User: The target is a DUF4296 domain-containing protein from Flavobacteriia: MKKVIYLCVVFAIFGCSKNPVQQPKVLLDEETMENILFDVAILQSAKANSPEVLQSNNIDTKDFIYKKYKIDSATYHQNNRYYAGDVRKHKHMHKRVLARLEELTKSQTNTITK
The starting binder is a nanobody: EVQLVESGGGVVQPGGSLRLSCAASGFELRFSNMYWYRQAAGIERELIASINFVGYKNYADSVKGRFTISRDNSENTMYLQMNSLRAEDTGLYYCVKNNKPTPRIREEDLVWGQGTLVTVSS

Co-folded model of the target and the binder:
């Protein structure tokens, strides 16, 4: 009884919302994963709204991510699952991605200025 | 190490054209947000053109319709085609890389080339 309670308290003290998802072999840091999620959002929007721009720039959306970040499909999917399982971190990361997308929208409606 | 080397600057008469090149090394242009800045004497640097990693282009009003940004990803080279040049286009032209994937431009995130001088005079 005391050992079980102590173990739960230790997890809570060390900030353990322990992620139930298996840790990837190659763990991408939070900043890198956030950048990947932002780039994916931009590429998905371009695929839906401006596919001719992707074609003229020879962009395959999956291949682009793998080559830019020097990762394979397994690393991408393992990290994607891992971060999705960390509810607090995933929420903050998603919020920052949305903030970046909103900045992009403002930049496109404003003229290029410093 | 990231390096940006501009070339193609020179002396040209008003109404003339120049094509600037920016040879990039240490990174792949196709993955980056890239800019052209210029600086006239005694003036702050001006952002005049951008191309993002998807290929979307934007221009300052002062150059829109006269300047065209482009890139050749296979050569890892960015270009600025400058047509109908005017005396006020005289300045040092910089190729610039954003180290962040965000469209927000912060000076601490920028990597600058050495610049190439463009002089428009008769």
């Amino acid at each position: 009884m005391k050992k079980v309670i102590y173990l739960c308290v230790v997890f809570a003290i060390f900030g353990c919302s322990k992620n139930p998802v298996q840790q990837p072999k190659v763990l991408l840091d939070e900043e890198t994963m956030e950048n990947i999620l932002f780039d994916v959002a931009i590429l998905q929007s371009a695929k839906a709204n401006s596919p001719e721009v992707l074609q003229s720039n020879n962009i395959d959306t999956k291949d682009f991510i793998y080559k830019k970040y020097k990762i394979d499909s397994a690393t991408y999917h393992q990290n994607n699952r891992y971060y999705a399982g960390d509810v607090r971190k995933h929420k903050h990361m998603h919020k920052r991605v949305l903030a970046r997308l909103e900045e992009l929208t403002k930049s496109q409606t404003n003229t290029i200025t410093k | 190490e990231v390096q940006l080397v501009e070339s193609g600057g020179g002396v040209v008469q008003p109404g003339g054209s120049l094509r600037l090149s920016c040879a990039a090394s240490g990174f792949e242009l196709r993955f980056s947000n890239m800019y052209w800045y210029r600086q006239a004497a005694g003036i702050e640097r001006e952002l005049i053109a951008s191309i993002n990693f998807v290929g979307y282009k934007n221009y300052a009003d002062s150059v829109k319709g006269r300047f065209t940004i482009s890139r050749d990803n296979s050569e890892n080279t960015m270009y600025l085609q400058m047509n109908s040049l005017r005396a006020e286009d005289t300045g040092l032209y910089y190729c610039v890389k954003n180290n962040k994937p965000t469209p927000r431009i912060r000076e601490e995130d920028l990597v600058w080339g050495q610049g190439t001088l463009v002089t428009v005079s008769s």
Where do they meet?

Advisor: At a mostly helical site. Numbering each chain sequentially, not by an antibody scheme, the binder's CDR1 loop sets Phe31 against target Phe64, Lys67 and Lys68. CDR2 covers a stretch including target Asp39, Ile42, Leu43 and Val53, while CDR3 reaches target Asn35, Phe38, Glu103 and Leu104. All structures and effects on binding here are computed, not measured.

User: What happens with binder phenylalanine 31 to tyrosine plus asparagine 58 to glycine?

Advisor: Phe31 rests on its three target neighbours and makes a backbone hydrogen bond with Lys68; binder Asn58 has no stable contact. The predicted effect is negative. Tyr31 keeps the packing but loses the bond, and Gly58 stays unengaged. Binder Val54 gains target Ile42, while binder Phe53 loses target Leu43. Either mutation could be responsible.

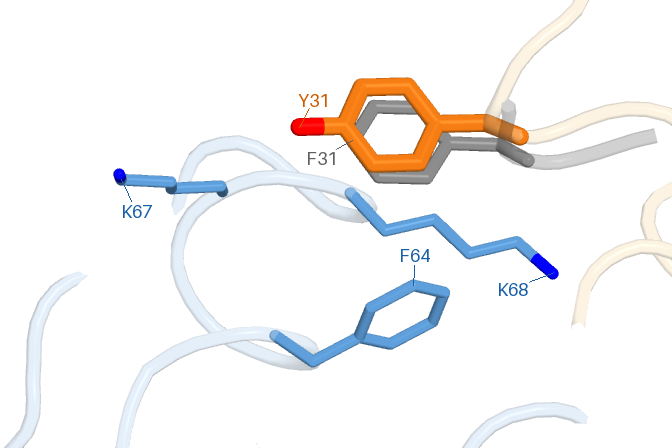
Phenylalanine 31 to tyrosine, old side chain gray and new orange, with target Phe64, Lys67 and Lys68 in blue. Dashes in these pictures mark polar contacts in a single prediction; some don't hold up in repeat predictions, and the text doesn't count them.

User: And phenylalanine 31 to tyrosine alone?

Advisor: Starting from the same Phe31 contacts, this variant is expected to be a weaker binder. Again the packing survives and the backbone bond goes, so the added hydroxyl may disturb how the ring sits. The starting design remains the running best.

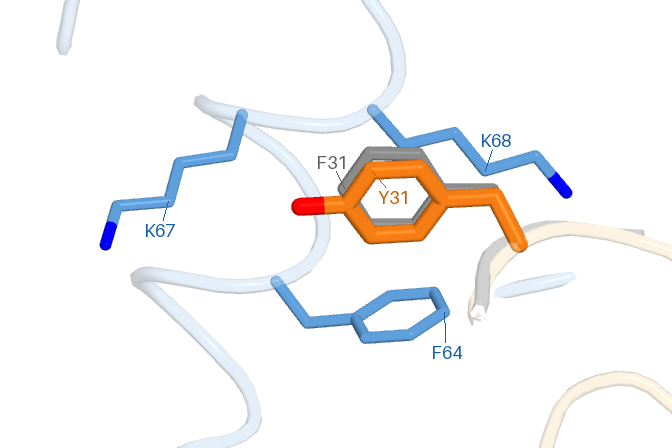
Phenylalanine 31 to tyrosine beside target Phe64, Lys67 and Lys68.

User: What about arginine 104 to proline with glutamate 107 to tyrosine?

Advisor: Binder Arg104 forms a salt bridge with target Glu103, and Glu107 has no lasting partner. The modelled interface improves, making this the running best. Pro104 lies against Glu103, Tyr107 stays free, and binder Thr102 gains target Phe38. Proline may stiffen CDR3 usefully, but neither mutation can be credited alone.

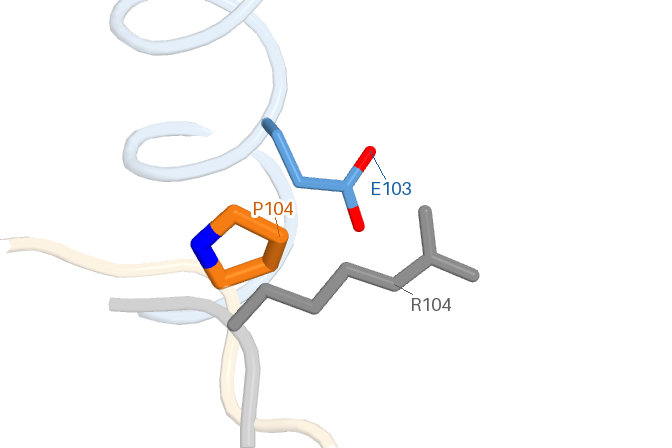
Arginine 104 to proline beside target Glu103.

User: Tyrosine 56 to glutamine, asparagine 58 to serine and threonine 102 to isoleucine?

Advisor: Binder Tyr56 contacts target Val53 and Ser50, hydrogen-bonding to the latter. Binder Asn58 is free, and Thr102 touches target Phe38 and hydrogen-bonds to target Arg100. The set is predicted to diminish binding. Gln56 only grazes the target, Ser58 meets target Ile112, and Ile102 leans on Arg100. Losing a ring and hydrogen bonds probably outweighs the new contacts.

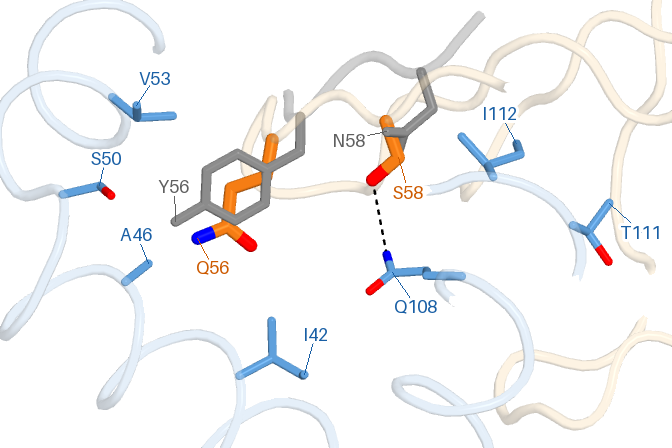
Tyrosine 56 to glutamine and asparagine 58 to serine near target Ala46, Ser50, Val53 and Ile112.

User: Phenylalanine 31 to aspartate, phenylalanine 53 to valine and proline 104 to asparagine?

Advisor: Both binder rings touch target Phe64, Phe53 also covers target Asp39, Ile42 and Leu43, and Pro104 meets target Glu103. The predicted effect is strongly negative. No reliable bound arrangement emerges, plausibly because so much hydrophobic surface disappears at once.

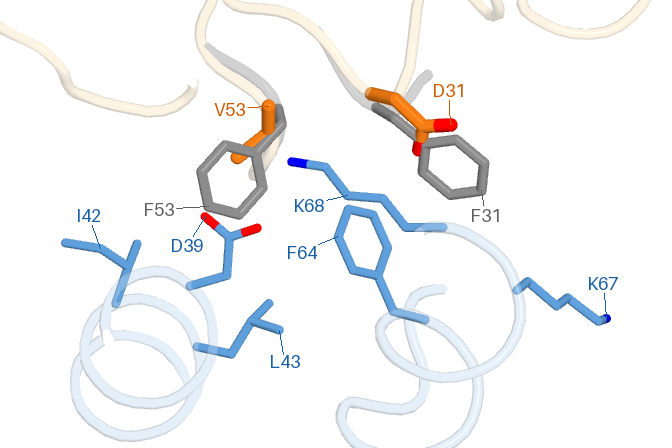
Phenylalanine 53 to valine and phenylalanine 31 to aspartate, overlaid on the earlier pose near target Asp39, Ile42, Leu43 and Phe64.

User: How does phenylalanine 31 to glutamine fare?

Advisor: It replaces the ring lying on target Phe64, Lys67 and Lys68, and the variant is expected to be a much weaker binder. The nanobody cannot be placed with confidence, suggesting that a flexible polar chain is no substitute for that ring.

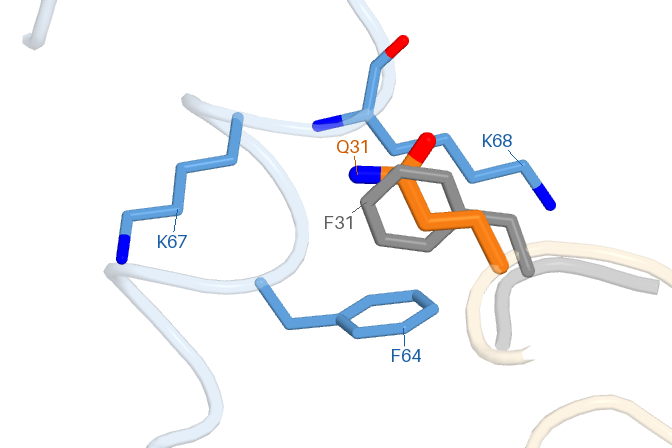
Phenylalanine 31 to glutamine with target Phe64, Lys67 and Lys68.

User: Arginine 30 to histidine, phenylalanine 53 to asparagine and proline 103 to valine?

Advisor: Binder Arg30 brushes target Phe64 and Lys67, Phe53 covers the patch around target Ile42, and Pro103 sits on target Phe38 and Leu104. The modelled interface deteriorates sharply, leaving no trustworthy placement. Lost nonpolar packing is a likely cause, though the mutations cannot be separated.

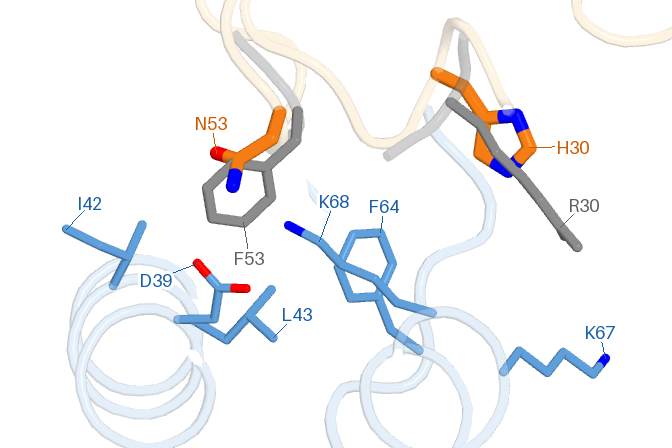
Phenylalanine 53 to asparagine and arginine 30 to histidine, overlaid on the earlier pose near target Ile42, Leu43, Phe64 and Lys67.

User: What does glycine 55 to phenylalanine do?

Advisor: Binder Gly55 just skims target Val53 and Asn57. The mutation is predicted to boost binding and joins the running best. Phe55 packs against both, and binder Val54 gains target Ile42, Ala46 and Leu54. That extra burial apparently outweighs losing Val54's backbone bond to target Asn57 and binder Tyr56's contacts with target Ser50.

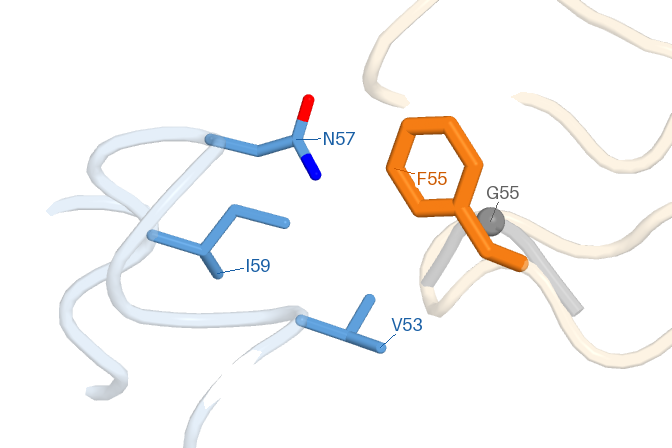
Glycine 55 to phenylalanine with target Val53, Asn57 and Ile59.

User: Phenylalanine 53 to tyrosine, tyrosine 56 to tryptophan and proline 104 to arginine?

Advisor: In the running best, Phe53 contacts target Asp39, Ile42, Leu43 and Phe64, Tyr56 touches target Ala46, and Pro104 now lacks a steady partner. The predicted effect is positive, and all three are carried forward. Tyr53 hydrogen-bonds to Asp39 while keeping the hydrophobic contacts. Trp56 spans target Ile42, Ser45, Ala46 and Leu104, and Arg104 restores the salt bridge to target Glu103. Any of these could contribute. Binder Phe31 loses its backbone bond, so that bond seems dispensable.

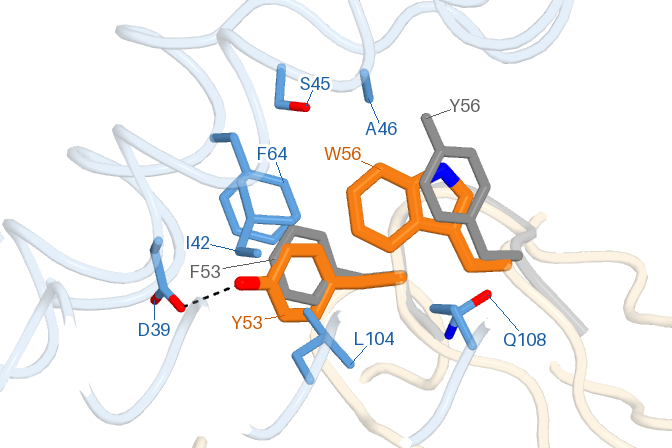
Phenylalanine 53 to tyrosine and tyrosine 56 to tryptophan with target Asp39, Ile42, Ser45, Ala46 and Leu104.

User: Phenylalanine 31 to glutamate, lysine 57 to asparagine and tyrosine 59 to phenylalanine?

Advisor: Of these binder residues, only Phe31 consistently touches the target, at Phe64, Lys67 and Lys68. This trial is predicted to diminish binding greatly. Glu31 keeps only Lys68 and the other two stay unengaged, so the lost ring is the likeliest cause, though it is not isolated.

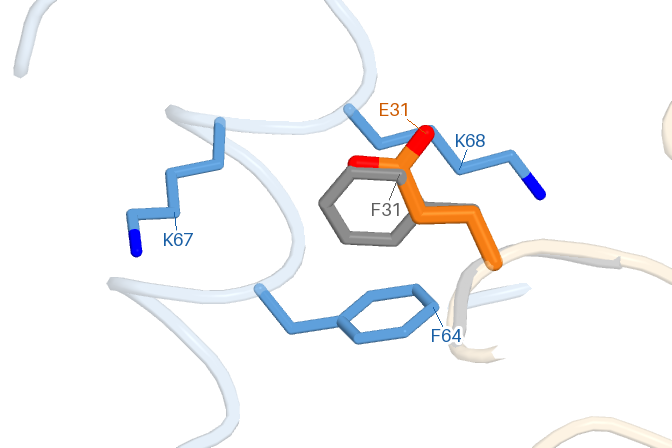
Phenylalanine 31 to glutamate with target Phe64, Lys67 and Lys68.

User: Arginine 30 to lysine, phenylalanine 31 to lysine and proline 101 to valine?

Advisor: Binder Arg30 grazes the patch Phe31 occupies, while Pro101 touches target Asn35 and makes a backbone hydrogen bond with target Arg100. A far weaker binder is expected, with no dependable pose. Lys31 would put positive charge beside target lysines, which may compound the loss of the ring.

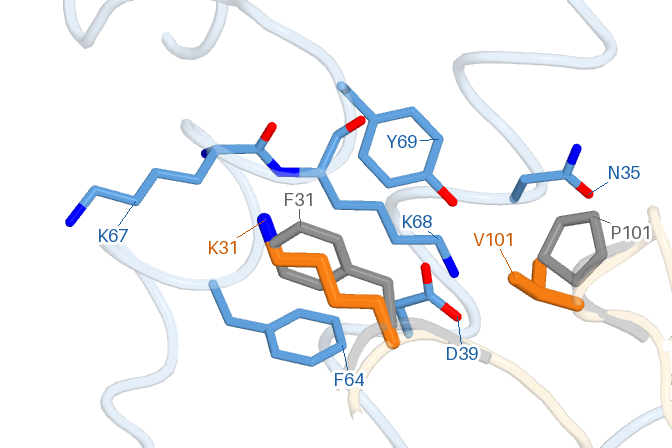
Proline 101 to valine and phenylalanine 31 to lysine, overlaid on the earlier pose near target Asn35, Phe64, Lys67 and Lys68.

User: And valine 54 to tyrosine?

Advisor: Binder Val54 nestles among target Ile42, Leu43, Ala46 and Leu54. The modelled interface deteriorates severely. The nanobody shifts, taking Tyr54 against target Phe64, with hydrogen bonds to target Asp39 and Lys68. Binder Tyr53 gives up its Asp39 bond and Phe64 contact for target Phe38 and Leu104. Tyrosine is probably too large for valine's pocket.

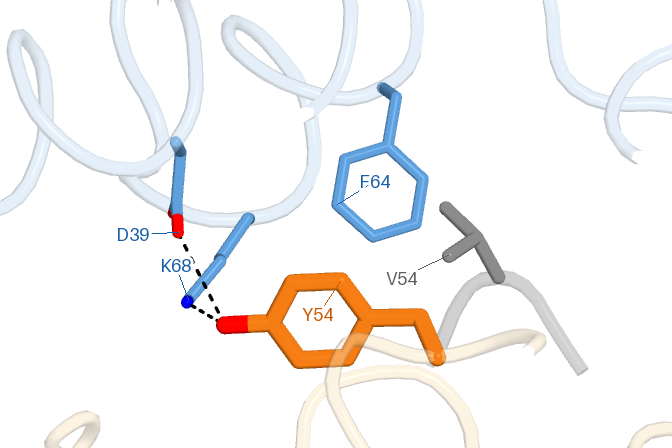
Valine 54 to tyrosine, the old binder overlaid on the new pose, with target Asp39, Phe64 and Lys68.

User: Phenylalanine 31 to aspartate by itself?

Advisor: Phe31 still lies on target Phe64, Lys67 and Lys68. The predicted effect is strongly negative. Asp31 touches Phe64 and Lys68 but misses Lys67. Opposite charge seems unable to replace a ring lying along the lysines' hydrocarbon stems.

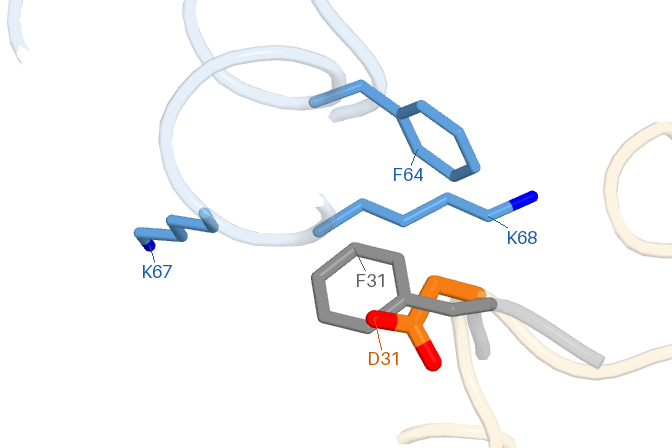
Phenylalanine 31 to aspartate with target Phe64, Lys67 and Lys68.

User: What about tyrosine 107 to aspartate?

Advisor: Binder Tyr107 has no stable target contact. Predicted binding is essentially unchanged, and the running best keeps tyrosine. Asp107 finds no partner either, which probably explains the tolerance.

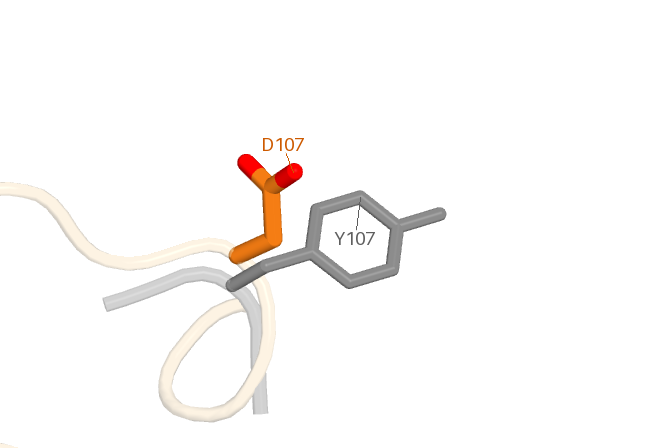
Tyrosine 107 to aspartate, with no target residue near enough to draw.

User: And phenylalanine 31 to glutamine in the present running best?

Advisor: The ring has the same three target partners as before, and replacing it is predicted to diminish binding sharply. Gln31 holds only target Phe64. The pose shifts, CDR2 loses contacts with target Leu43, Ile59 and Gln108, and binder Arg104 nears the like-charged target Arg100. Phe31 therefore seems to help position the whole nanobody.

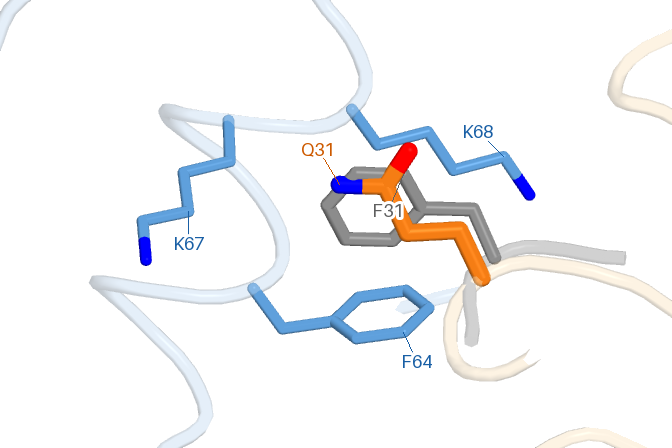
Phenylalanine 31 to glutamine beside target Phe64, Lys67 and Lys68.

User: Phenylalanine 31 to arginine with phenylalanine 55 to threonine?

Advisor: Binder Phe31 occupies its usual patch, and Phe55 covers target Val53, Asn57 and Ile59. The variant is expected to be a much weaker binder. No convincing complex forms in the prediction, presumably because two aromatic supports vanish together.

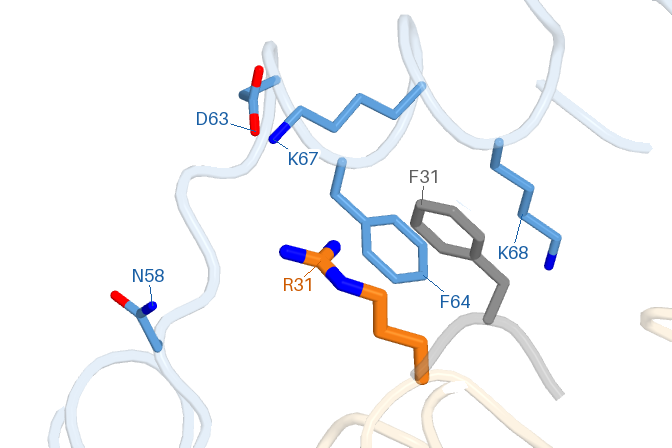
Phenylalanine 31 to arginine with target Asp63, Phe64, Lys67 and Lys68.

User: Which design is best overall?

Advisor: The one carrying phenylalanine 53 to tyrosine, glycine 55 to phenylalanine, tyrosine 56 to tryptophan and glutamate 107 to tyrosine, with Arg104 restored. It is expected to be a far stronger binder than the start, and its interface is confidently predicted.
Its sequence is: EVQLVESGGGVVQPGGSLRLSCAASGFELRFSNMYWYRQAAGIERELIASINYVFWKNYADSVKGRFTISRDNSENTMYLQMNSLRAEDTGLYYCVKNNKPTPRIRYEDLVWGQGTLVTVSS

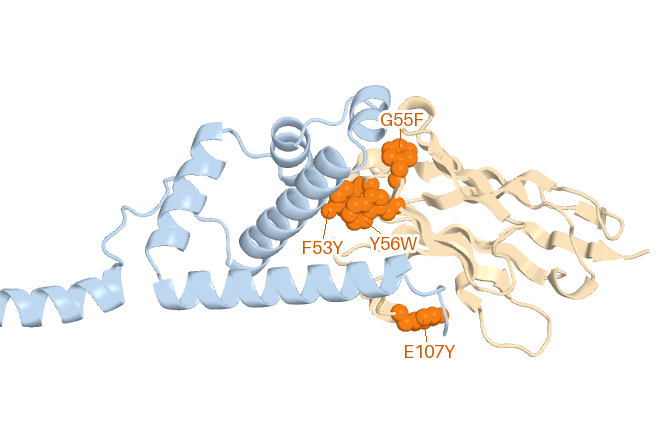
The final complex, target pale blue and binder pale orange, with side chains that differ from the start as orange spheres.

User: What does this target want from a binder?

Advisor: The predictions favor phenylalanine at binder position 31, against target Phe64, Lys67 and Lys68. In CDR2 they favor a compact, nonpolar Val54 among aromatics: Tyr53 bonding to target Asp39, Phe55 over target Val53, and Trp56 reaching from target Ile42 to Leu104. Of those aromatic gains, only Phe55 is tested alone. In CDR3, the favored design keeps Pro101 and Pro103 for packing and Arg104 opposite target Glu103, while position 107 appears tolerant. The predictions argue against polar or charged replacements at 31, even tyrosine, against a bulky ring at 54, and against combinations that strip CDR2 of its aromatic side chains.